The target is homocysteine desulfhydrase from Lactobacillus equicursoris.

Target sequence: MSQEEKKQDAKDQLAFATIAAEAGSIKDGANPVSQPIYLSACYRHPSLDQAINFDRLKGFTYSRVEAPNRKVAEETIAKMEEGYQAFAVASGMAAVQLVLSVLKSGDEVVSLDDLYGGDFRYFRHLESHFGIAFKQWNGQKVEDLVSLLTDKTKIVWLETPSNPTMKELDIKKIADAVHNFNEKILVAVDNTFYTPYYQKPLTLGADVVIHSATKYLGGHNDILGGLVVVNDPDLANTYFQYTITVGDTMSNFDSWLLTRSLKTLPIRMDRHTASAQKIAKFLETANHVEKVLYPGKAGMISFYLDSEAEVERVLNSVKVITFAESLGGAESLITIPYYQTHDDVEAEQRVRLGITTKLLRLSVGLEGPDDLIADLKQALGD

Starting minibinder sequence: SDDDDEDDAEARAFLRKLYREVRERSKEKGKSHEEFRDIWDLLYYMAKNGYSREEVLEEMERLFG

Predicted complex (target, then binder):
């Protein structure tokens, strides 16, 4: 037996692909290979003693509290992110709500200035209705971020890579600086674009990870969902109490479907990356393309065209690629963030961020990349 | 603000370091996610309930030894 085989037999760390493929292994009376869908809203108590001493970690009572398929999805993503506990919720915005649920009047949040518009819409709601203050950092100098922190700061909110300009942040450097200022500040990272396949923020010093499960994790444009992953058990209990109170939990069916999609996350992300690398290289030399923003991983490419007329021609001319919002599915989607995903951001700020009327965002799907290139060529008049 | 904020900050710094250690050792020893959670729960409980940092670190060494 080779040294490598002996190391494998010694039960070293499991590969990410193994964790993904083994998702959904439920050991019940039937011992199924594929997890069943549990559609029951409630579960029987075998005795009064069991009901009085109920342990939600070892059983089920009501689906708002715990649900079998949701628990599997939560355990799977917690393993993938190398976190303590995950919370599967009804949408990406429900995940944002959960993370911000710990804030009280007078608390402050410092966020990246380049976030999804829905985040800023909810921030404005918290400002106006609950007296929570929001400050923005431009994502450049960490010293400038630290200068925004006060004794009222509870959360630093990051997204990396940023939507839509693909700005990458050094999570470790930022988390170290924030925690050196005040160890009690939570560093929250939206990891939707990179997924735990390419980036695990909790291993880099973040306290909270946020996902729109609607995107790569769901991977097929057929789930609306969110995930939150934490490393602190007291925070996990706080989030648990919030979710059972508000009731915005992911259903068993959506959780089953999410777990099914997670099994193929490594293969899907590999294909997204390989295709996006090829397409980004084509775009760098394509007619009318002035600049390409691609971080080298995953399937999200942004690029600038030389005129608004060219943007209109491309959006009206693509045939395989679909003009739509969203991202991370099997189908390639092209979006103009200025008018769509970021229209809630003030126009002057959009322009300062580089979100202009000439910027397109491409979510590269699972189609043959040569077919996508051919579609872009014909749309660009190349 | 809480008049315990400085003590809480030191406790959180220790807990972050401890979390990194437990995570890394769990991976090295091939612990399941459930085993990792159980170990982290115990050490976290100890840190929050009057055990010294030395006692918590000794228990970690015992659990992974």
């Amino acid at each position: 037996m080779s040294q490598e085989e002996k190391k494998q037999d010694a039960k070293d760390q499991l590969a990410f692909a193994t964790i993904a493929a083994e998702a959904g292994s439920i050991k019940d009376g039937a011992n199924p290979v594929s997890q069943p869908i549990y559609l029951s809203a409630c579960y029987r108590h075998p005795s009064l003693d069991q009901a009085i001493n109920f342990d939600r970690l070892k059983g089920f009572t009501y689906s708002r509290v715990e649900a079998p398929n949701r628990k599997v999805a939560e355990e799977t993503i917690a393993k993938m992110e190398e976190g303590y506990q995950a919370f599967a919720v009804a949408s990406g915005m429900a995940a944002v709500q959960l993370v911000l649920s710990v804030l009280k009047s007078g608390d402050e949040v410092v966020s990246l200035d380049d976030l999804y518009g829905g985040d800023f819409r909810y921030f404005r709601h918290l400002e106006s209705h609950f007296g929570i203050a929001f400050k923005q950092w431009n994502g450049q100098k960490v010293e400038d971020l630290v200068s925004l922190l006060t004794d009222k700061t509870k959360i630093v909110w990051l997204e990396t890579p940023s939507n839509p300009t693909m700005k990458e942040l050094d999570i470790k450097k930022i988390a170290d600086a924030v925690h050196n200022f005040n160890e009690k500040i939570l560093v929250a990272v939206d990891n939707t674009f990179y997924t735990p396949y390419y980036q695990k923020p909790l291993t880099l010093g973040a306290d909270v990870v946020i996902h729109s499960a609607t995107k790569y994790l769901g991977g097929h444009n057929d789930i609306l969902g969110g995930l939150v992953v934490v490393n602190d058990p007291d925070l996990a209990n706080t989030y648990f109490q919030y979710t059972i109170t508000v009731g915005d939990t992911m259903s068993n069916f959506d959780s089953w479907l999410l777990t099914r999609s997670l099994k193929t996350l490594p293969i899907r992300m590999d294909r997204h990356t390989a295709s996006a690398q090829k397409i980004a290289k084509f775009l760098e030399t394509a007619n009318h393309v002035e600049k390409v923003l691609y971080p080298g991983k995953a399937g999200m490419i942004s690029f600038y065209l030389d005129s608004e007329a060219e943007v209109e021609r491309v959006l009206n001319s693509v045939k395989v690629i679909t003009f739509a919002e969203s991202l991370g599915g099997a189908e390639s989607l092209i979006t103009i963030p200025y008018y769509q995903t970021h229209d809630d951001v003030e126009a002057e700020q959009r322009v300062r961020l580089g979100i202009t009327t000439k910027l397109l965002r491409l979510s590269v799907g699972l189609e043959g990349p040569d077919d996508l290139i051919a579609d872009l060529k014909q749309a660009l008049g190349d | 603000s809480d008049d315990d904020d400085e003590d809480d900050a030191e406790a959180r710094a220790f807990l972050r370091k401890l979390y990194r250690e437990v995570r890394e050792r769990s991976k090295e020893k091939g612990k399941s996610h459930e085993e990792f959670r159980d170990i982290w729960d115990l050490l976290y409980y100890m840190a929050k309930n009057g055990y010294s940092r030395e006692e918590v670190l000794e228990e970690m060494e015992r659990l992974f030894g």

All structures and binding changes described here come from a computational model, not from measurement.

The first design carries D5Y and R16N, both in the binder's first helix, and its predicted affinity is lower than the starting design's. Binder Asp5 forms a salt bridge with target Lys184, whereas Tyr5 only grazes target Glu183. Binder Arg16 lies against target His179, hydrogen-bonds to it and to the Glu183 backbone, and pairs with the charges of Glu183 and Asp207. The short, neutral Asn16 holds none of these contacts, and the binder shifts. The starting sequence remains the working design.

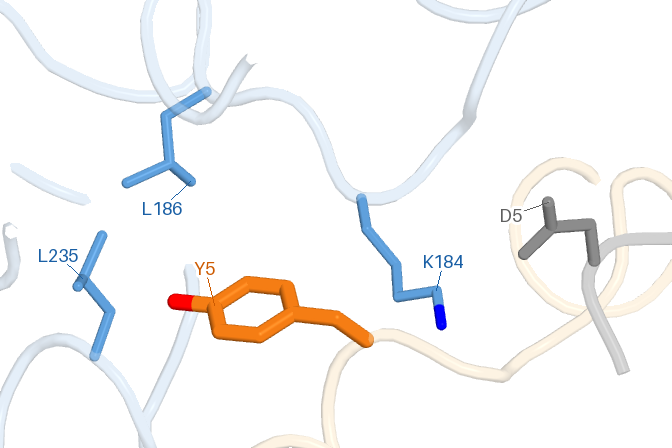
D5Y near target Lys184, Leu186 and Leu235, with the old binder laid onto the new pose, the old side chain gray, the new one orange and target residues blue. Here and below, any dashes link polar atoms that lie close in one sampled model; some don't hold up in repeat predictions, and the text doesn't count them.

With D5S and D41N, predicted binding holds about steady. Ser5 gives up the salt bridge to target Lys184, while Asn41, in the second helix, keeps the aspartate's hydrogen bond to target Tyr84 but no longer rests against it. Neither acidic side chain seems essential, which points to Arg16 as the likelier source of the previous loss. Neither edit is kept.

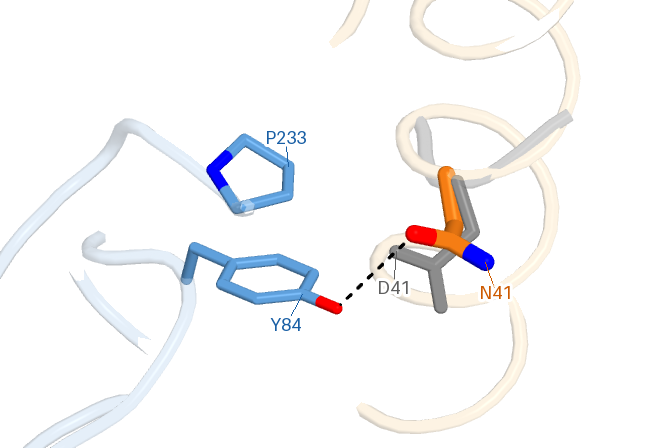
D41N beside target Tyr84 and Pro233.

For R16S and K29N, the model expects binding to fall sharply. Binder position 29 has no lasting contact with the target as either residue, whereas Ser16 loses the arginine's whole network. The binder moves, and its His33 and Arg37 lose hydrogen bonds to the backbone of target Gly83 and Tyr84. Arg16 may therefore help to position both helices, and the working design retains it.

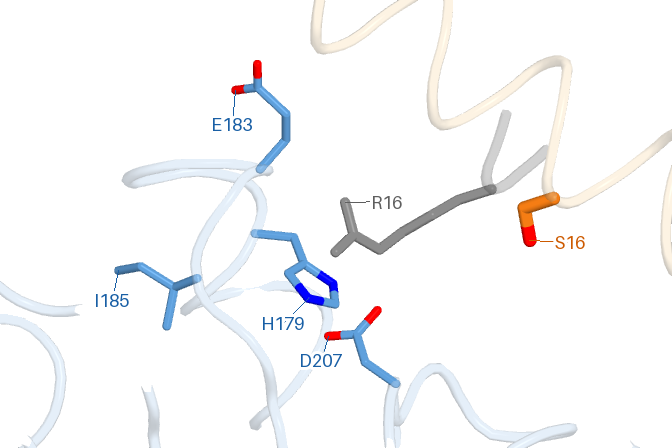
R16S among target His179, Glu183, Ile185 and Asp207.

For R23M with Y44E, the prediction is much weaker binding, and the model cannot place the binder reliably. In the working design, Arg23 lies against target Glu82 and Thr203 and forms a salt bridge with the glutamate. Binder Tyr44 covers target Asp232, Pro233 and Asp234, hydrogen-bonding to both aspartates. A glutamate there would replace the ring with a negative charge beside acidic residues, a plausible but unisolated cause. Both edits are dropped.

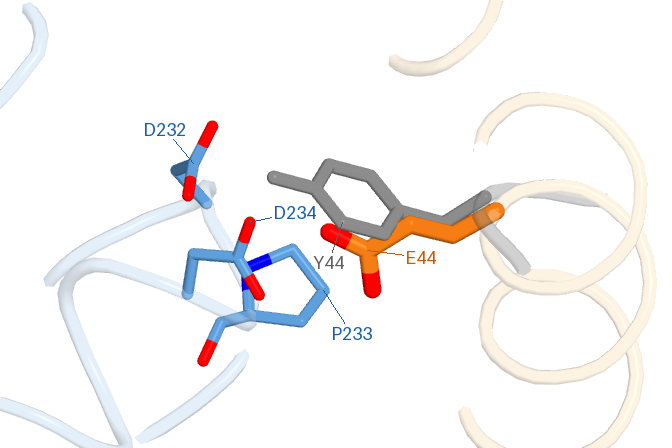
Y44E near target Asp232, Pro233 and Asp234, with the variant laid onto the earlier design's pose.

For binding to the target, A13L and K27Y together are predicted to be harmful. Binder Leu13 touches target Glu183, as the alanine does. Tyr27 preserves the lysine's packing against target Gln13 and Glu82 but cannot form its salt bridge with Glu82. The missing charge pair is the evident difference, although the bulkier leucine may contribute. The working design is unchanged.

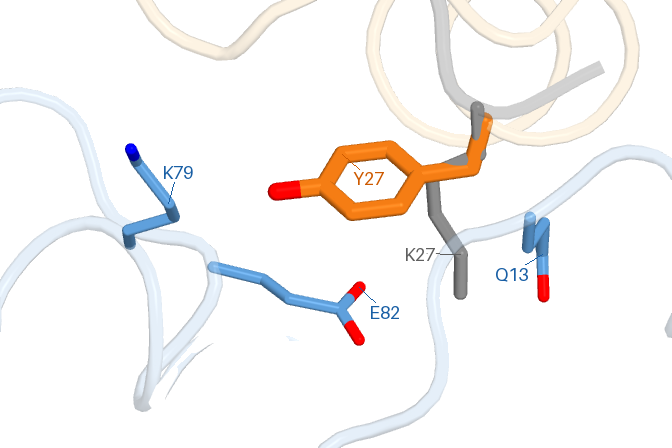
K27Y beside target Gln13, Lys79 and Glu82.

The predicted affinity with K27E and R37Y is greatly reduced, and no dependable binding arrangement emerges. Glu27 would face target Glu82 with a like charge. Tyr37 replaces a flexible arginine that lies along target Tyr84 and hydrogen-bonds to its backbone and to Gln85. Either repulsion or a poorly fitting ring could account for the result, and neither edit is adopted.

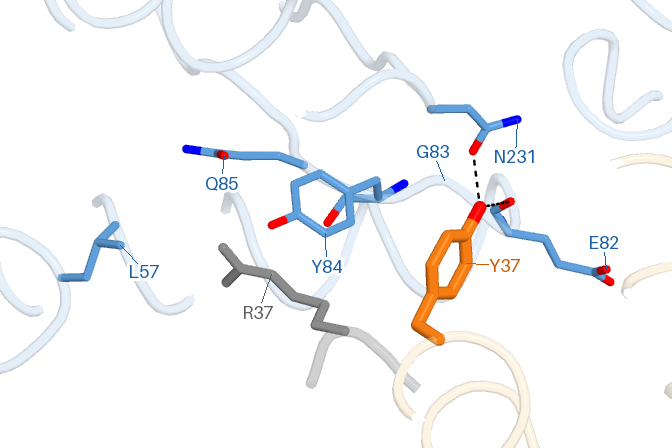
R37Y among target Leu57, Glu82, Gly83, Tyr84, Gln85 and Asn231.

With R16Y and H33E, predicted binding weakens severely, and the binder's placement becomes uncertain. Tyrosine has length but lacks the charge with which Arg16 engages target Glu183 and Asp207. Binder His33, in the second helix, rests on target Ala78 and Lys79 and hydrogen-bonds to the Gly83 backbone. Glutamate could not ordinarily donate such a bond. Both original residues stay.

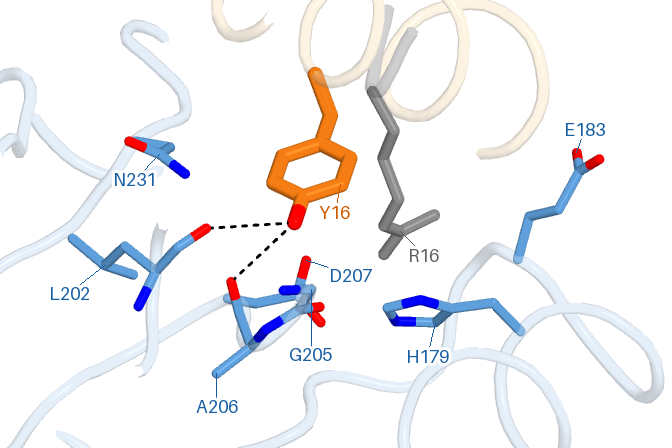
R16Y among target His179, Glu183, Leu202, Asp207 and Asn231.

For E34Q and R37K, the model expects binding to rise. Binder residue 34 makes no persistent contact before or after. Lys37 still lies against target Tyr84 and hydrogen-bonds to Gln85, but loses the bond to the Tyr84 backbone, while binder Asp8 stops packing against target Lys184. These contacts do not explain the gain, though removing a negative charge may suit this acidic surface. This becomes the working design.

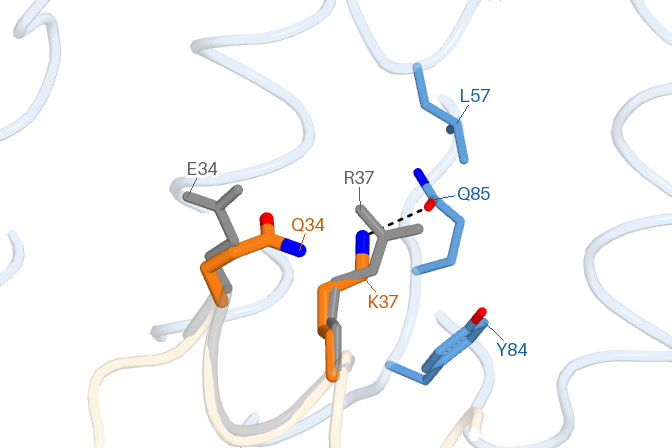
R37K and E34Q, with target Leu57, Tyr84 and Gln85.

For R16Y, K37Y and W40M together, the prediction is far poorer binding, with no credible docked position. Both tyrosines have already appeared in designs with similar outcomes. Met40 additionally removes a tryptophan that rests on target Tyr84 and Pro233 and hydrogen-bonds to the Asn231 backbone. Methionine offers neither the broad ring nor the donor, but its share of the loss cannot be separated. All three edits are discarded.

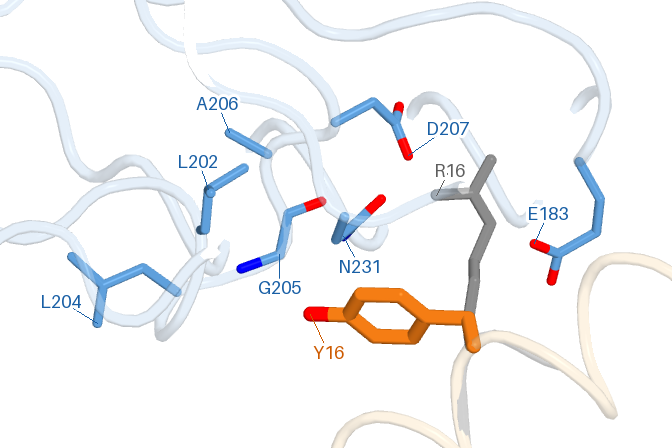
R16Y near target Glu183, Leu202, Asp207 and Asn231, with the variant laid onto the earlier design's pose.

For binding to the target, A9Q and D41A are predicted to be beneficial. Binder Ala9 merely rests on target Glu183, whereas Gln9 also lies against Asn182 and hydrogen-bonds to that residue and the Glu183 backbone. Ala41 gives up the hydrogen bond to target Tyr84 but stays in contact. Binder Tyr45 now meets target Pro233 and hydrogen-bonds to Asp234, while Lys37 loses its bond to Gln85. The new contacts plausibly outweigh those lost, and both edits enter the working design.

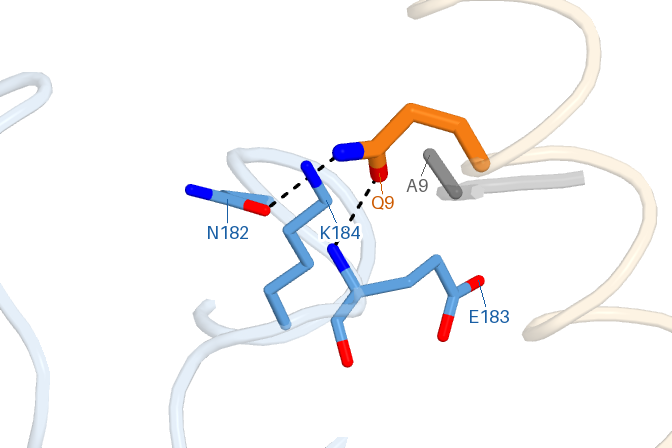
A9Q beside target Asn182, Glu183 and Lys184.

The predicted affinity with H33V and Y44L is much lower, and the model finds no convincing fit. Valine cannot reproduce the hydrogen bond from binder His33 to the target Gly83 backbone, nor can leucine reproduce those from Tyr44 to target Asp232 and Asp234. Hydrophobic bulk alone seems insufficient at one or both sites, so the edits are set aside.

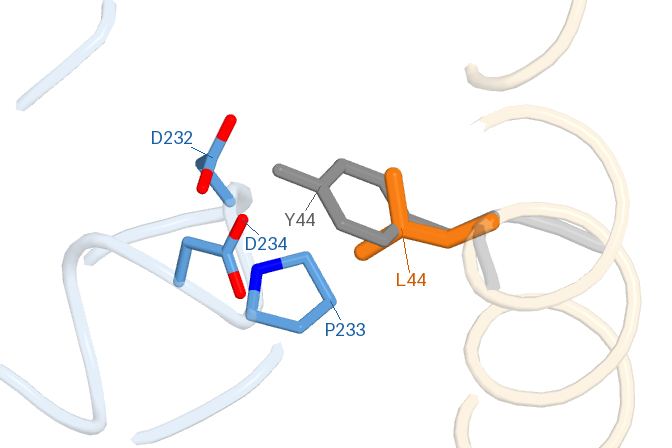
Y44L near target Asp232, Pro233 and Asp234, with the variant laid onto the earlier design's pose.

With Q9L and R16Q, predicted binding weakens greatly. Leu9 loses the glutamine's hydrogen bonds, and Gln16 only brushes target His179, forming no salt bridges. The binder shifts, bringing its Asp8 close to the like-charged target Glu183 and separating its Lys48 from target Asp234. Even a fairly long polar side chain appears unable to stand in for Arg16, and the working design stands.

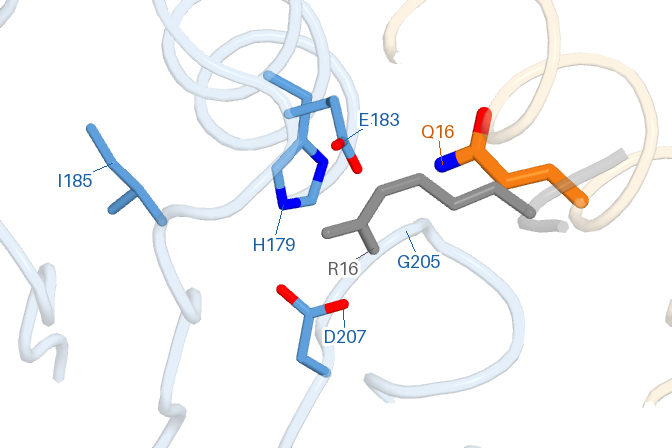
R16Q among target His179, Glu183, Ile185, Gly205 and Asp207.

For D5E, R20L and R23L, the model expects binding to rise. Binder Glu5 keeps the salt bridge with target Lys184. Leu20 settles against target Thr203, where Arg20 had no stable contact. Leu23 remains against target Glu82 but gives up the salt bridge and the contact with Thr203. The leucines may provide a better-fitting nonpolar surface while binder Lys27 still pairs with Glu82, though no edit can be credited alone. Arg23 is evidently replaceable, which strengthens the suspicion against the earlier Y44E. All three edits are kept.

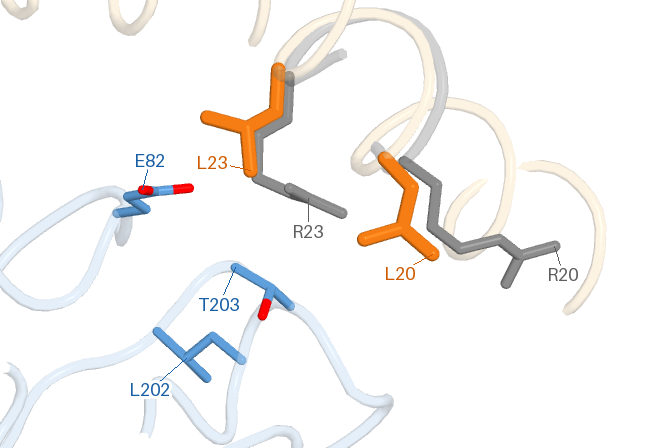
R23L and R20L beside target Glu82, Leu202 and Thr203.

This design is the best overall, combining D5E, A9Q, R20L, R23L, E34Q, R37K and D41A. It is predicted to bind far better than the starting design, through a confidently modelled interface.

Final sequence: SDDDEEDDQEARAFLRKLYLEVLERSKEKGKSHQEFKDIWALLYYMAKNGYSREEVLEEMERLFG

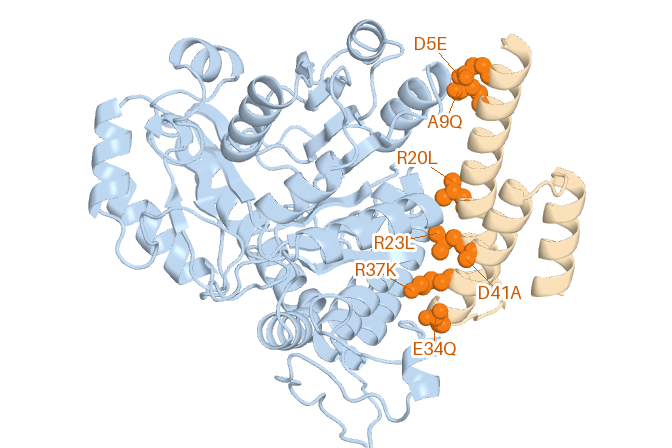
The final complex, with the target pale blue, the binder pale orange and side chains that differ from the start as orange spheres.

The predictions favor a binder that meets this target's acidic residues and exposed backbone with well-placed positive charges and hydrogen-bond donors. In the first helix, the strongest case is for Arg16 facing target His179, Glu183 and Asp207, since every design replacing it fares worse. Gln9 suits the target's Asn182–Glu183 loop, Lys27 complements Glu82, and leucines at binder positions 20 and 23 fit against Thr203 and Glu82. Acidic residues at binder positions 5 and 8 pair with target Lys184, although the charge at 5 appears optional.

In the second helix, the model favors rings that both pack and donate hydrogen bonds: His33 at target Ala78, Lys79 and Gly83, Trp40 at Tyr84, Asn231 and Pro233, and Tyr44 and Tyr45 along the Asp232–Asp234 stretch. Binder Lys37 and Ala41 sit well against target Tyr84, and Lys48 pairs with Asp234. The predictions argue against neutral residues at binder position 16, tyrosine at 27 or 37, glutamate at 27, 33 or 44, and aliphatic substitutes for the rings at 33, 40 and 44, with the caution that each of these edits is only ever seen alongside another.